Student: The target is an interleukin, an immune signalling protein, from the Atlantic mackerel, Scomber scombrus. The binder is a nanobody, numbered sequentially along its chain.

Target sequence: MKNMNVQSLSLMMLISMAYAASITMSPIEKALLKDIYAEVEKANKTPKNKNVHMAVPKQGYICEKCFFHYAEKALKGLKETSLHNLTRNLKGYIKTFQNDLHCPTRNTREIHLHRLLKDTHDCVLKALSDHLTY

Starting nanobody: QVQLQESGGGLVQSGGSLRLSCAASRNDGHALSGGWYRQAPGNQRELVASITYSGSTKYVDSVKGRFTISRDIAENTVYLQMNSLNPEDTAVYYCKGTFLIPLELVDYWGKGTQVTVSS

In silico complex, binder last:
């Protein structure tokens, strides 16, 4: 068996620690997701008959990593005062992403605001669920 | 307060099948994840299978290919289909569910259902 030098062992430990940190949710991330959930529930109680321009999902998978970025951009373009807190919480959650995550520019299509709210609701629940330890 | 009720346990011959159900009482929350654990006498409770909100599943190695976890979101129910049962599967099976209610993540456990596999 070949001996590994101290630099190689240290690098392997750092890679392992970075991987473990990348799969756990911080208390701030959890709180922001719960706040987004609450704002979506609030918005659903006062429905708006409006449309937004939302990025087309990759291969039909709606809750891709950049979903929250694209949802924030769609809501920001709408400029609806009653959705300001939702938009702010989405922006806050995006800022918790480690590294400078690049979300590619994509074609948009017009969708009903209710569909964006439903998708946001589902993607928040999925994000919370994916970090549960079983 | 959510109550989880297991059903479908019982006595079955080796090679047989059982389907466990875990129904959640009506509640104002959302089921995020569900799972089945089992405990044989003298052993620690172990995870058997789990399912996430998106439907992703996990299984302990000893049940892969024989057991299938699934759920019915509308009925707030999680199922465990158990095929090709053997005596080593004999245990009390517990349902676990994690809910967001209304803004808190809360785990609930069922009371358990006995599964006994005879030779």
């Amino acid at each position: 068996m070949k001996n590994m030098n101290v630099q190689s062992l240290s690098l392997m430990m750092l890679i392992s620690m970075a991987y473990a940190a990348s799969i756990t949710m911080s208390p701030i991330e959890k709180a922001l997701l719960k706040d987004i959930y609450a704002e979506v529930e609030k918005a659903n109680k006062t429905p708006k008959n409006k449309n937004v321009h939302m990025a087309v999902p990759k291969q039909g998978y709606i809750c891709e990593k950049c979903f929250f970025h694209y949802a924030e951009k769609a809501l920001k373009g709408l400029k609806e005062t009653s959705l300001h807190n939702l938009t702010r919480n989405l922006k806050g959650y995006i800022k918790t992403f480690q590294n400078d995550l690049h979300c590619p520019t994509r074609n948009t299509r017009e969708i009903h605001l209710h569909r964006l709210l439903k998708d946001t609701h589902d993607c928040v629940l999925k994000a919370l669920s994916d970090h549960l330890t079983y | 307060q959510v109550q989880l009720q297991e059903s479908g346990g019982g006595l079955v011959q080796s090679g047989g099948s059982l389907r466990l159900s875990c129904a959640a009482s009506r509640n104002d929350g959302h089921a995020l994840s569900g799972g089945w654990y089992r405990q044989a006498p003298g052993n620690q409770r172990e995870l058997v299978a789990s399912i996430t909100y998106s439907g992703s599943t996990k299984y302990v190695d000893s049940v892969k290919g024989r057991f299938t976890i699934s759920r019915d979101i509308a009925e707030n129910t999680v199922y465990l289909q158990m095929n090709s049962l053997n005596p080593e599967d004999t245990a009390v099976y517990y349902c676990k569910g994690t809910f967001l209610i209304p803004l808190e993540l809360v785990d609930y456990w069922g009371k358990g259902t006995q599964v006994t596999v005879s030779s």

Where is the binding site?

Tutor: It spans the target's helical stretches from Lys30 to Ala38 and His121 to Asp130, plus the tail ending at Tyr134. All structures and binding effects here are predictions and could be mistaken.

Student: With the starting nanobody as the baseline, does Ser50Lys + Thr98Ala tighten or loosen the modelled complex?

Tutor: It loosens it greatly. In CDR3, Thr98 lies against the target's Leu132 and hydrogen-bonds to Tyr134, whereas alanine only grazes Leu132. Lys50 in CDR2 still touches Tyr134, but the binder's Ser33 loses its hydrogen bonds to that residue and Ser129. Either substitution could be disturbing the hold on the tail.

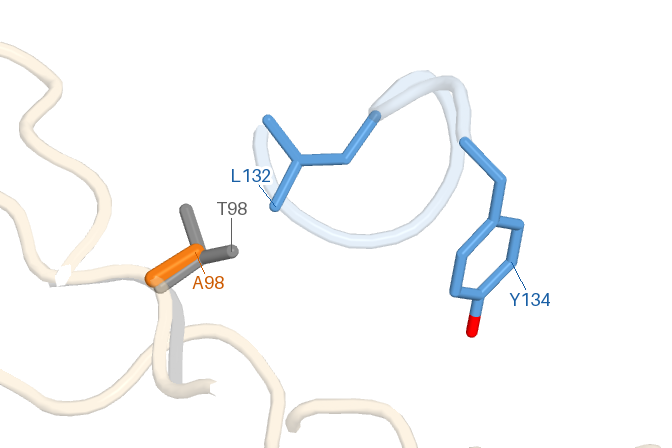
Thr98Ala beside the target's Leu132 and Tyr134, with the old side chain gray, the new one orange and target residues blue. Each close-up shows one of several predicted models, with close polar atoms joined by dashes; the text counts only contacts that most of the models share.

Student: Is predicted binding enhanced by His30Gly + Leu32Ile + Ser50Glu + Tyr53Phe?

Tutor: No, sharply diminished, and the mutant cannot be placed reliably on the target. In the baseline, His30 and Leu32 of CDR1 both touch the target's Leu125, Ser50 meets Tyr134, and Tyr53 of CDR2 hydrogen-bonds to Asp122. Phenylalanine lacks the hydroxyl for that bond, but no single substitution can be blamed.

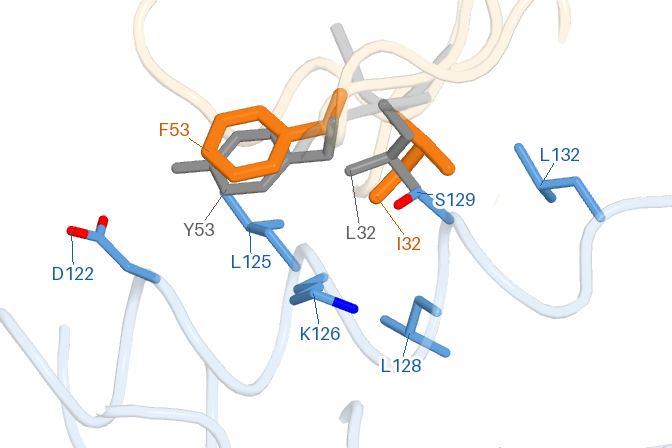
Leu32Ile and Tyr53Phe near the target's Asp122, Leu125, Lys126 and Ser129.

Student: Is His30Phe a predicted improvement over the baseline?

Tutor: No, it's a big step backward, with no dependable binding arrangement. His30 hydrogen-bonds to the target's Tyr37 and rests against His121 and Leu125. Phenylalanine is larger and cannot make that bond, so it may fit this partly polar spot poorly.

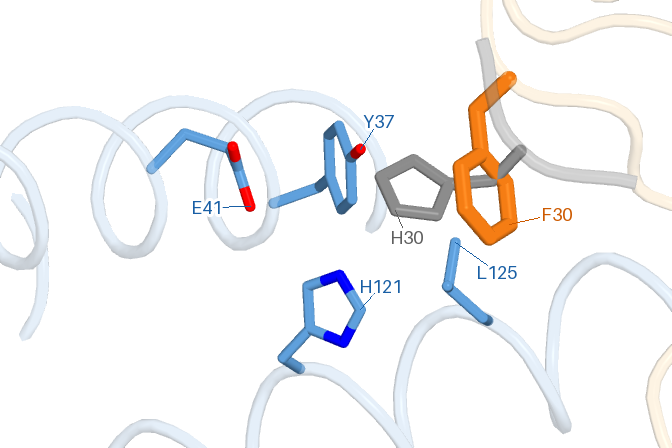
His30Phe among the target's Tyr37, Glu41, His121 and Leu125.

Student: Ser50Lys + Ser54Gln: keep or toss, going by the model?

Tutor: Toss; predicted binding worsens. Lys50 still touches the target's Tyr134, and Gln54 in CDR2 still touches Lys126, but the binder's Ser33 loses its contacts with Ser129 and Tyr134. Both mutants containing Lys50 break Ser33's hydrogen bonds, suggesting that a long, charged side chain crowds the tail, though it is not tested alone.

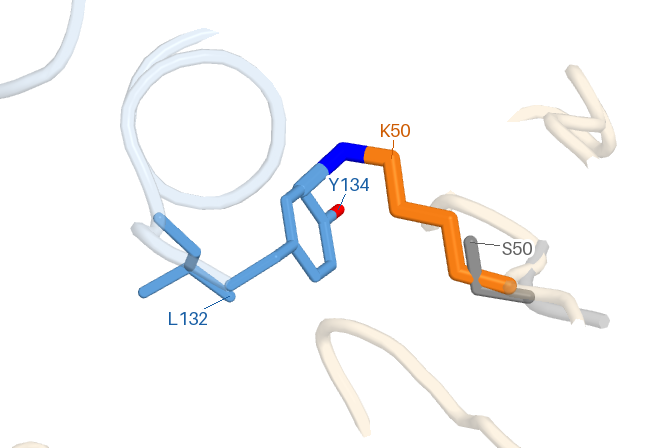
Ser50Lys beside the target's Leu132 and Tyr134.

Student: How would you classify the predicted effect of Leu32Tyr + Gly35Tyr + Gly97Asp + Thr98Ile on affinity?

Tutor: Strongly detrimental, leaving the binding geometry uncertain. The binder's Gly35 and Gly97 sit at the edge of the target's Tyr134, where added side chains may lack room. Isoleucine also removes Thr98's hydroxyl, and tyrosine adds bulk where Leu32 meets the target's Leu125. Any of these could contribute.

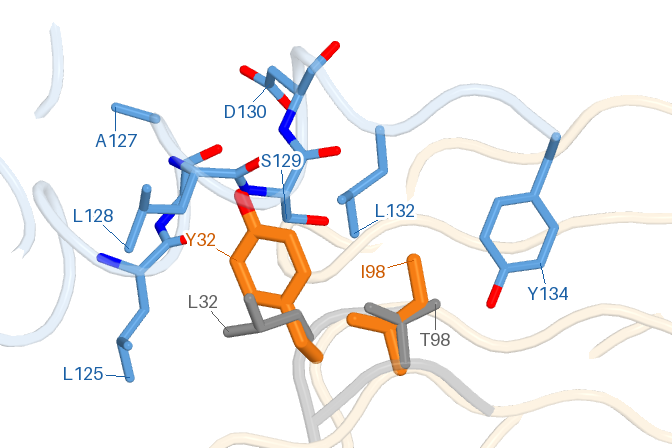
Leu32Tyr and Thr98Ile laid onto the baseline's pose, near the target's Leu125, Ser129, Leu132 and Tyr134.

Student: Is Tyr53Lys + Pro102Trp neutral for predicted binding?

Tutor: No, it's very detrimental, and no trustworthy complex emerges. Tyr53 lies across the target's Asp122, Leu125 and Lys126. Lysine might pair with Asp122, but it gives up the ring and brings positive charge near Lys126. Tryptophan meanwhile adds bulk in CDR3, where Pro102 only brushes the target's Tyr37. Their effects cannot be separated.

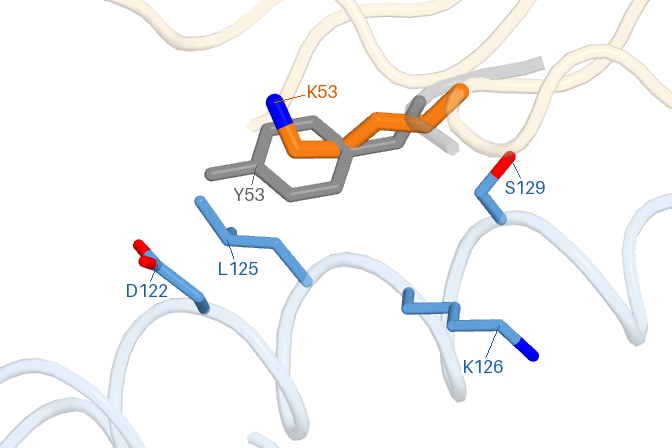
Tyr53Lys with the target's Asp122, Leu125, Lys126 and Ser129.

Student: In the model, does Ser33Gly + Tyr53Phe tighten or loosen the complex?

Tutor: It loosens it. Phe53 still rests on the target's Leu125 and Lys126 but loses the hydrogen bonds to Asp122 and Ser129. Gly33 in CDR1 retains only a backbone bond to Tyr134. The binder's Gly34 gains a backbone bond, while Leu32 and Thr98 each lose one. Both substitutions remove a bonding hydroxyl, so either may be costly.

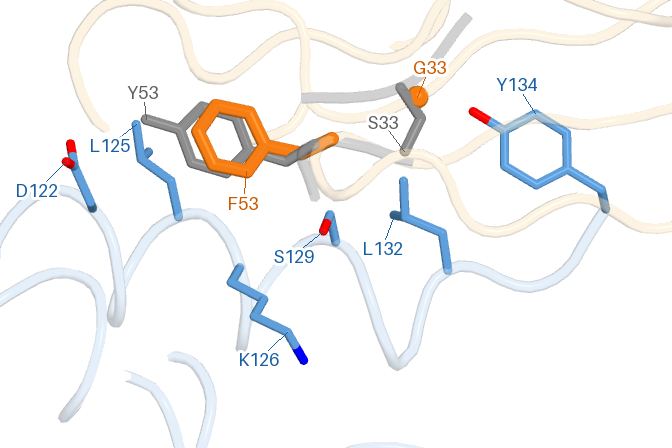
Ser33Gly and Tyr53Phe with the target's Asp122, Leu125, Lys126, Ser129 and Tyr134.

Student: Does Gly34Val + Ser54Tyr + Pro102Phe + Glu104Leu enhance computed binding?

Tutor: No, it's greatly diminished, and the model settles on no convincing placement. Leucine cannot form the salt bridge that Glu104 in CDR3 makes with the target's Lys34. The other substitutions add bulk near the target's Tyr134, Lys126 and Tyr37, respectively. Lost charge pairing and crowding are both plausible causes.

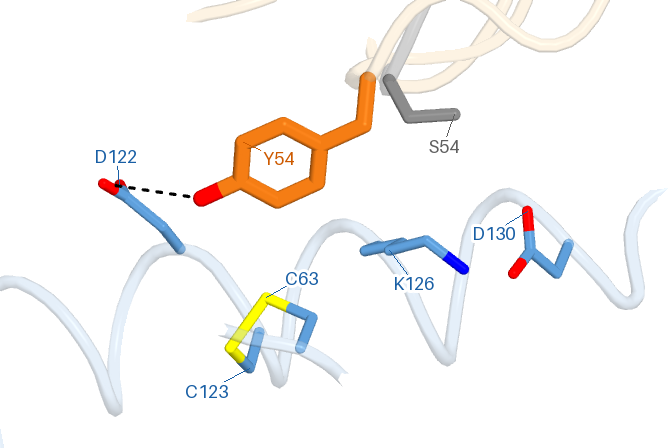
Ser54Tyr near the target's Cys63, Asp122, Cys123, Lys126 and Asp130.

Student: Is Ser33Leu expected to improve on the baseline?

Tutor: Yes, it's an improvement and becomes the baseline. Leucine gives up serine's hydrogen bond to the target's Ser129, keeps the backbone bond to Tyr134, and nestles against Leu132, Thr133 and Tyr134. Covering this largely nonpolar tail is probably worth more than the lost bond. Elsewhere, the binder's framework Tyr37 reaches Tyr134 and Ser54 bonds to Ser129 and Asp130, while His30 lets go of the target's Tyr37 and Leu125.

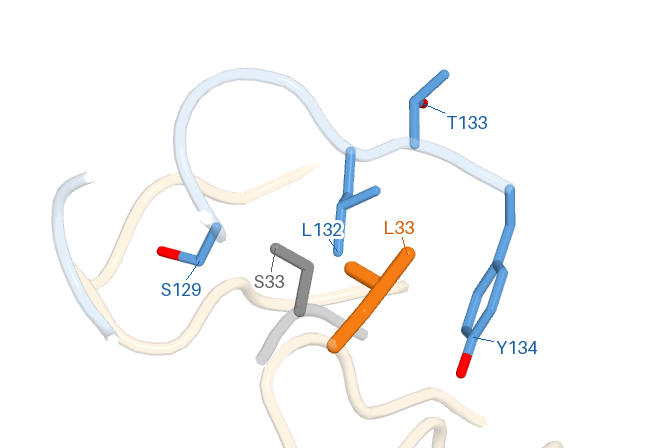
Ser33Leu with the target's Ser129, Leu132, Thr133 and Tyr134.

Student: Would the model have us keep or toss Ser54Gly + Pro102Asn?

Tutor: Keep; predicted binding improves, and both join the baseline. Gly54 retains the backbone bond to the target's Ser129 but loses serine's contacts with Lys126 and Asp130. Asn102 has no lasting target contact. The binder's Lys58 gains a hydrogen bond to Thr133, while Leu100 leaves Lys34. The loops may settle more comfortably, but the contacts don't clearly explain the gain.

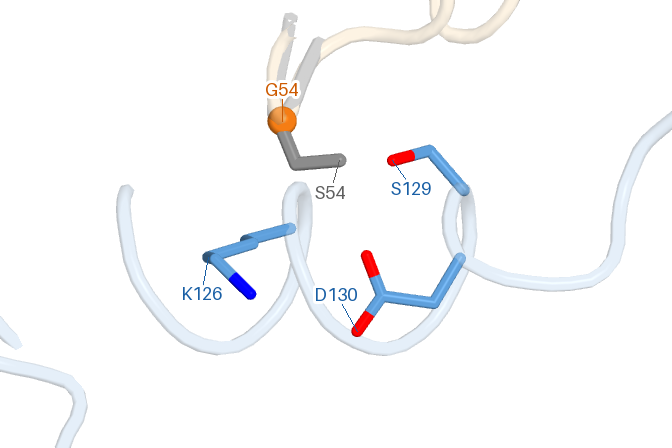
Ser54Gly near the target's Lys126, Ser129 and Asp130.

Student: Is the predicted effect of Leu105Phe enhancing, neutral or detrimental?

Tutor: Neutral, so the baseline stays. Leu105 in CDR3 only skims the target's Leu132. The larger ring rests against both Leu132 and Lys34, and the binder's Leu32 gains contact with Ser129. There is apparently room for it, but extra contact brings no clear benefit.

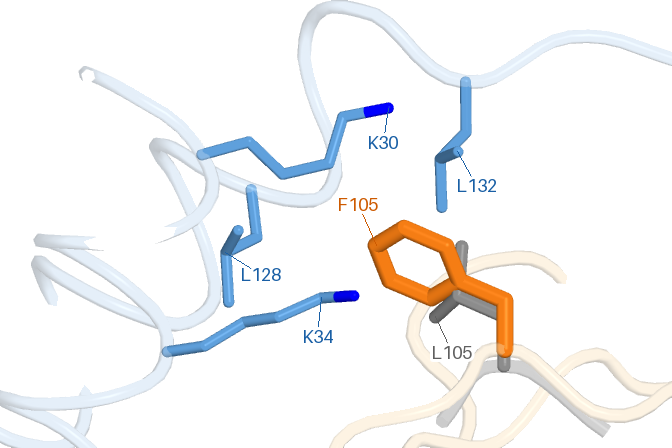
Leu105Phe among the target's Lys30, Lys34, Leu128 and Leu132.

Student: Is Leu32Val a neutral change in the model?

Tutor: No, it's detrimental. The binder's Leu32 spans the target's Leu125 and Leu132, while valine touches Leu128 and Ser129 instead. The shorter side chain probably cannot bridge the same hydrophobic patch, and the binder's Leu100 regaining Lys34 doesn't compensate.

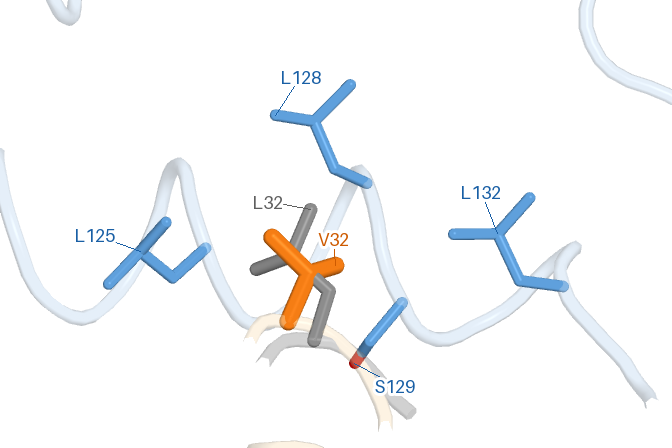
Leu32Val with the target's Leu125, Leu128, Ser129 and Leu132.

Student: Does Leu32Phe + Leu33Ile tighten or loosen the predicted complex?

Tutor: It loosens it substantially. Yet Phe32 keeps the target's Leu125 and Leu132 and adds Tyr37 and Leu128, while Ile33 preserves leucine's contacts with the tail. The contacts don't account for the loss. A rigid ring or branching near the backbone might strain CDR1.

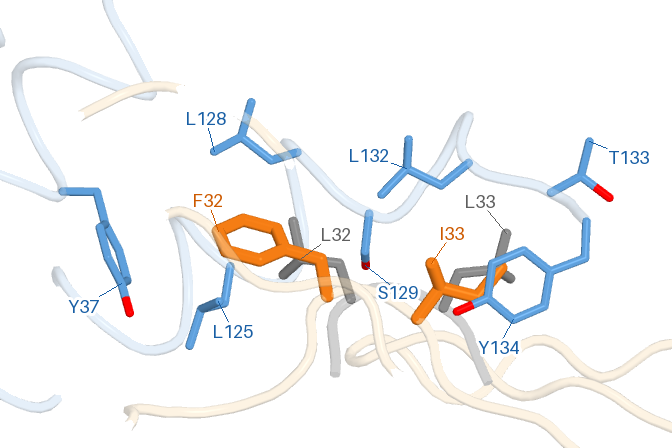
Leu32Phe and Leu33Ile with the target's Tyr37, Leu125, Leu128, Leu132, Thr133 and Tyr134.

Student: Is modelled binding enhanced by Ala31Met + Leu33Ala + Gly54Ser + Asn102Pro?

Tutor: No, diminished. Ala33 holds the target's Tyr134 but no longer reaches Leu132 or Thr133, and Ser54 trades the Ser129 bond for contact with Lys126. Met31 and Pro102 make little or no contact. The binder's His30 regains the target's Tyr37, but Leu32 loses Leu132 and Lys58 releases the tail. This fits a need for tail coverage, although the mutant also reverses the favorable pair at 54 and 102.

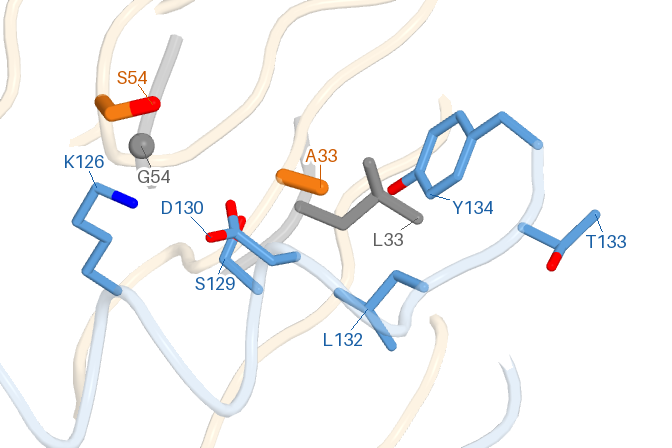
Leu33Ala and Gly54Ser near the target's Lys126, Ser129, Leu132, Thr133 and Tyr134.

Student: Is Gly29Val + Ala31Ile + Thr57Ala + Leu105Phe predicted to beat the baseline?

Tutor: Yes, it's an improvement, and all four carry forward. Phe105 now lies against the target's Lys30 as well as Lys34 and Leu132; lysine's long carbon chain can suit an aromatic ring. The binder's Leu32 gains a backbone bond to Ser129, while Lys58 loses its bonds to the tail. Positions 29, 31 and 57 make no stable target contact before or after. Since Leu105Phe alone is neutral, they probably contribute indirectly, perhaps by shaping the loops.

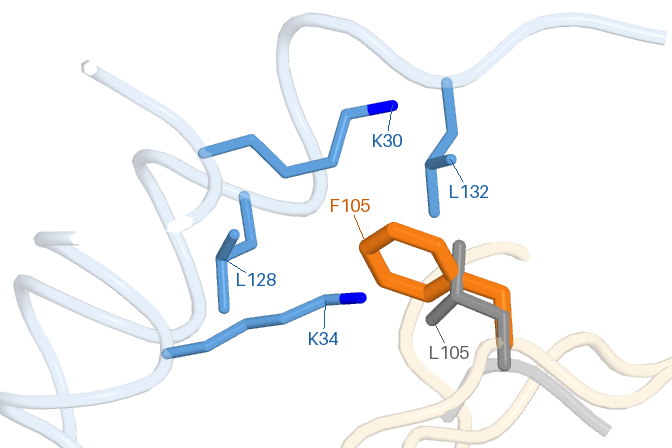
Leu105Phe with the target's Lys30, Lys34, Leu128 and Leu132.

Student: His30Ser + Ser56Gly + Lys58Asn + Val106Tyr: keep or toss?

Tutor: Either; predicted binding is about the same, so the baseline stands. Ser30 only grazes the target's Leu125, which histidine leans on, and Asn58 loses lysine's faint touch on Thr133. Positions 56 and 106 have no persistent target contact either way. These positions seem to carry little load in this baseline.

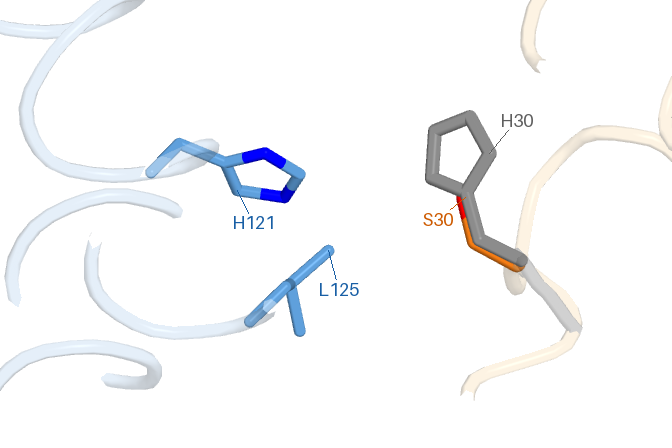
His30Ser near the target's His121 and Leu125.

Student: Which design comes out best overall?

Tutor: The one carrying Gly29Val + Ala31Ile + Ser33Leu + Ser54Gly + Thr57Ala + Pro102Asn + Leu105Phe. It is predicted to bind far better than the start, with a confidently modelled interface.

Final sequence: QVQLQESGGGLVQSGGSLRLSCAASRNDVHILLGGWYRQAPGNQRELVASITYGGSAKYVDSVKGRFTISRDIAENTVYLQMNSLNPEDTAVYYCKGTFLINLEFVDYWGKGTQVTVSS

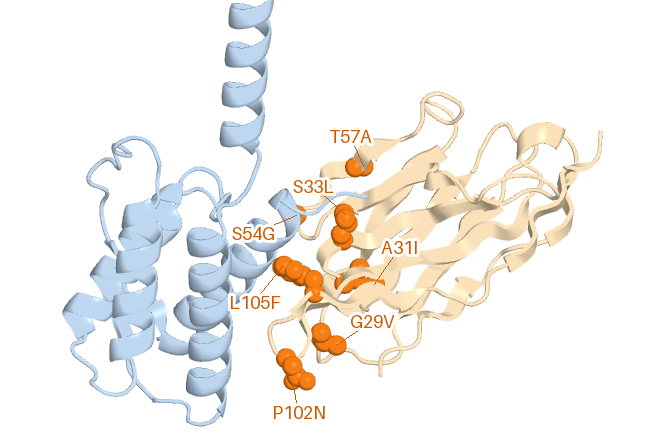
The whole final complex, with the target pale blue, the binder pale orange and side chains that differ from the start as orange spheres.

Student: So what does this target want from a binder?

Tutor: The predictions favor a close hydrophobic fit around its tail, supported by hydrogen bonds. The binder's Leu33 covers Leu132 through Tyr134, and Leu32 bridges Leu125 and Leu132. Thr98 hydrogen-bonds to Tyr134, which the binder's Tyr37, Leu47, Ser50 and Lys96 also surround. Tyr53 supplies a ring for the target's Leu125 and Lys126 and a hydroxyl for Asp122. On the other helical stretch, the binder's nonpolar Leu100, Leu103 and Phe105 cover the patch from Lys30 to Ala38.

The predictions argue against valine at binder position 32 and phenylalanine at 30. Less certainly, since these changes come in combinations, they disfavor aromatic rings at 32, lysine at 50, bulk at 54 or at the glycines beside the tail, and losing the hydroxyls at 53 and 98. Side chains that fit appear to matter more than simply adding contacts.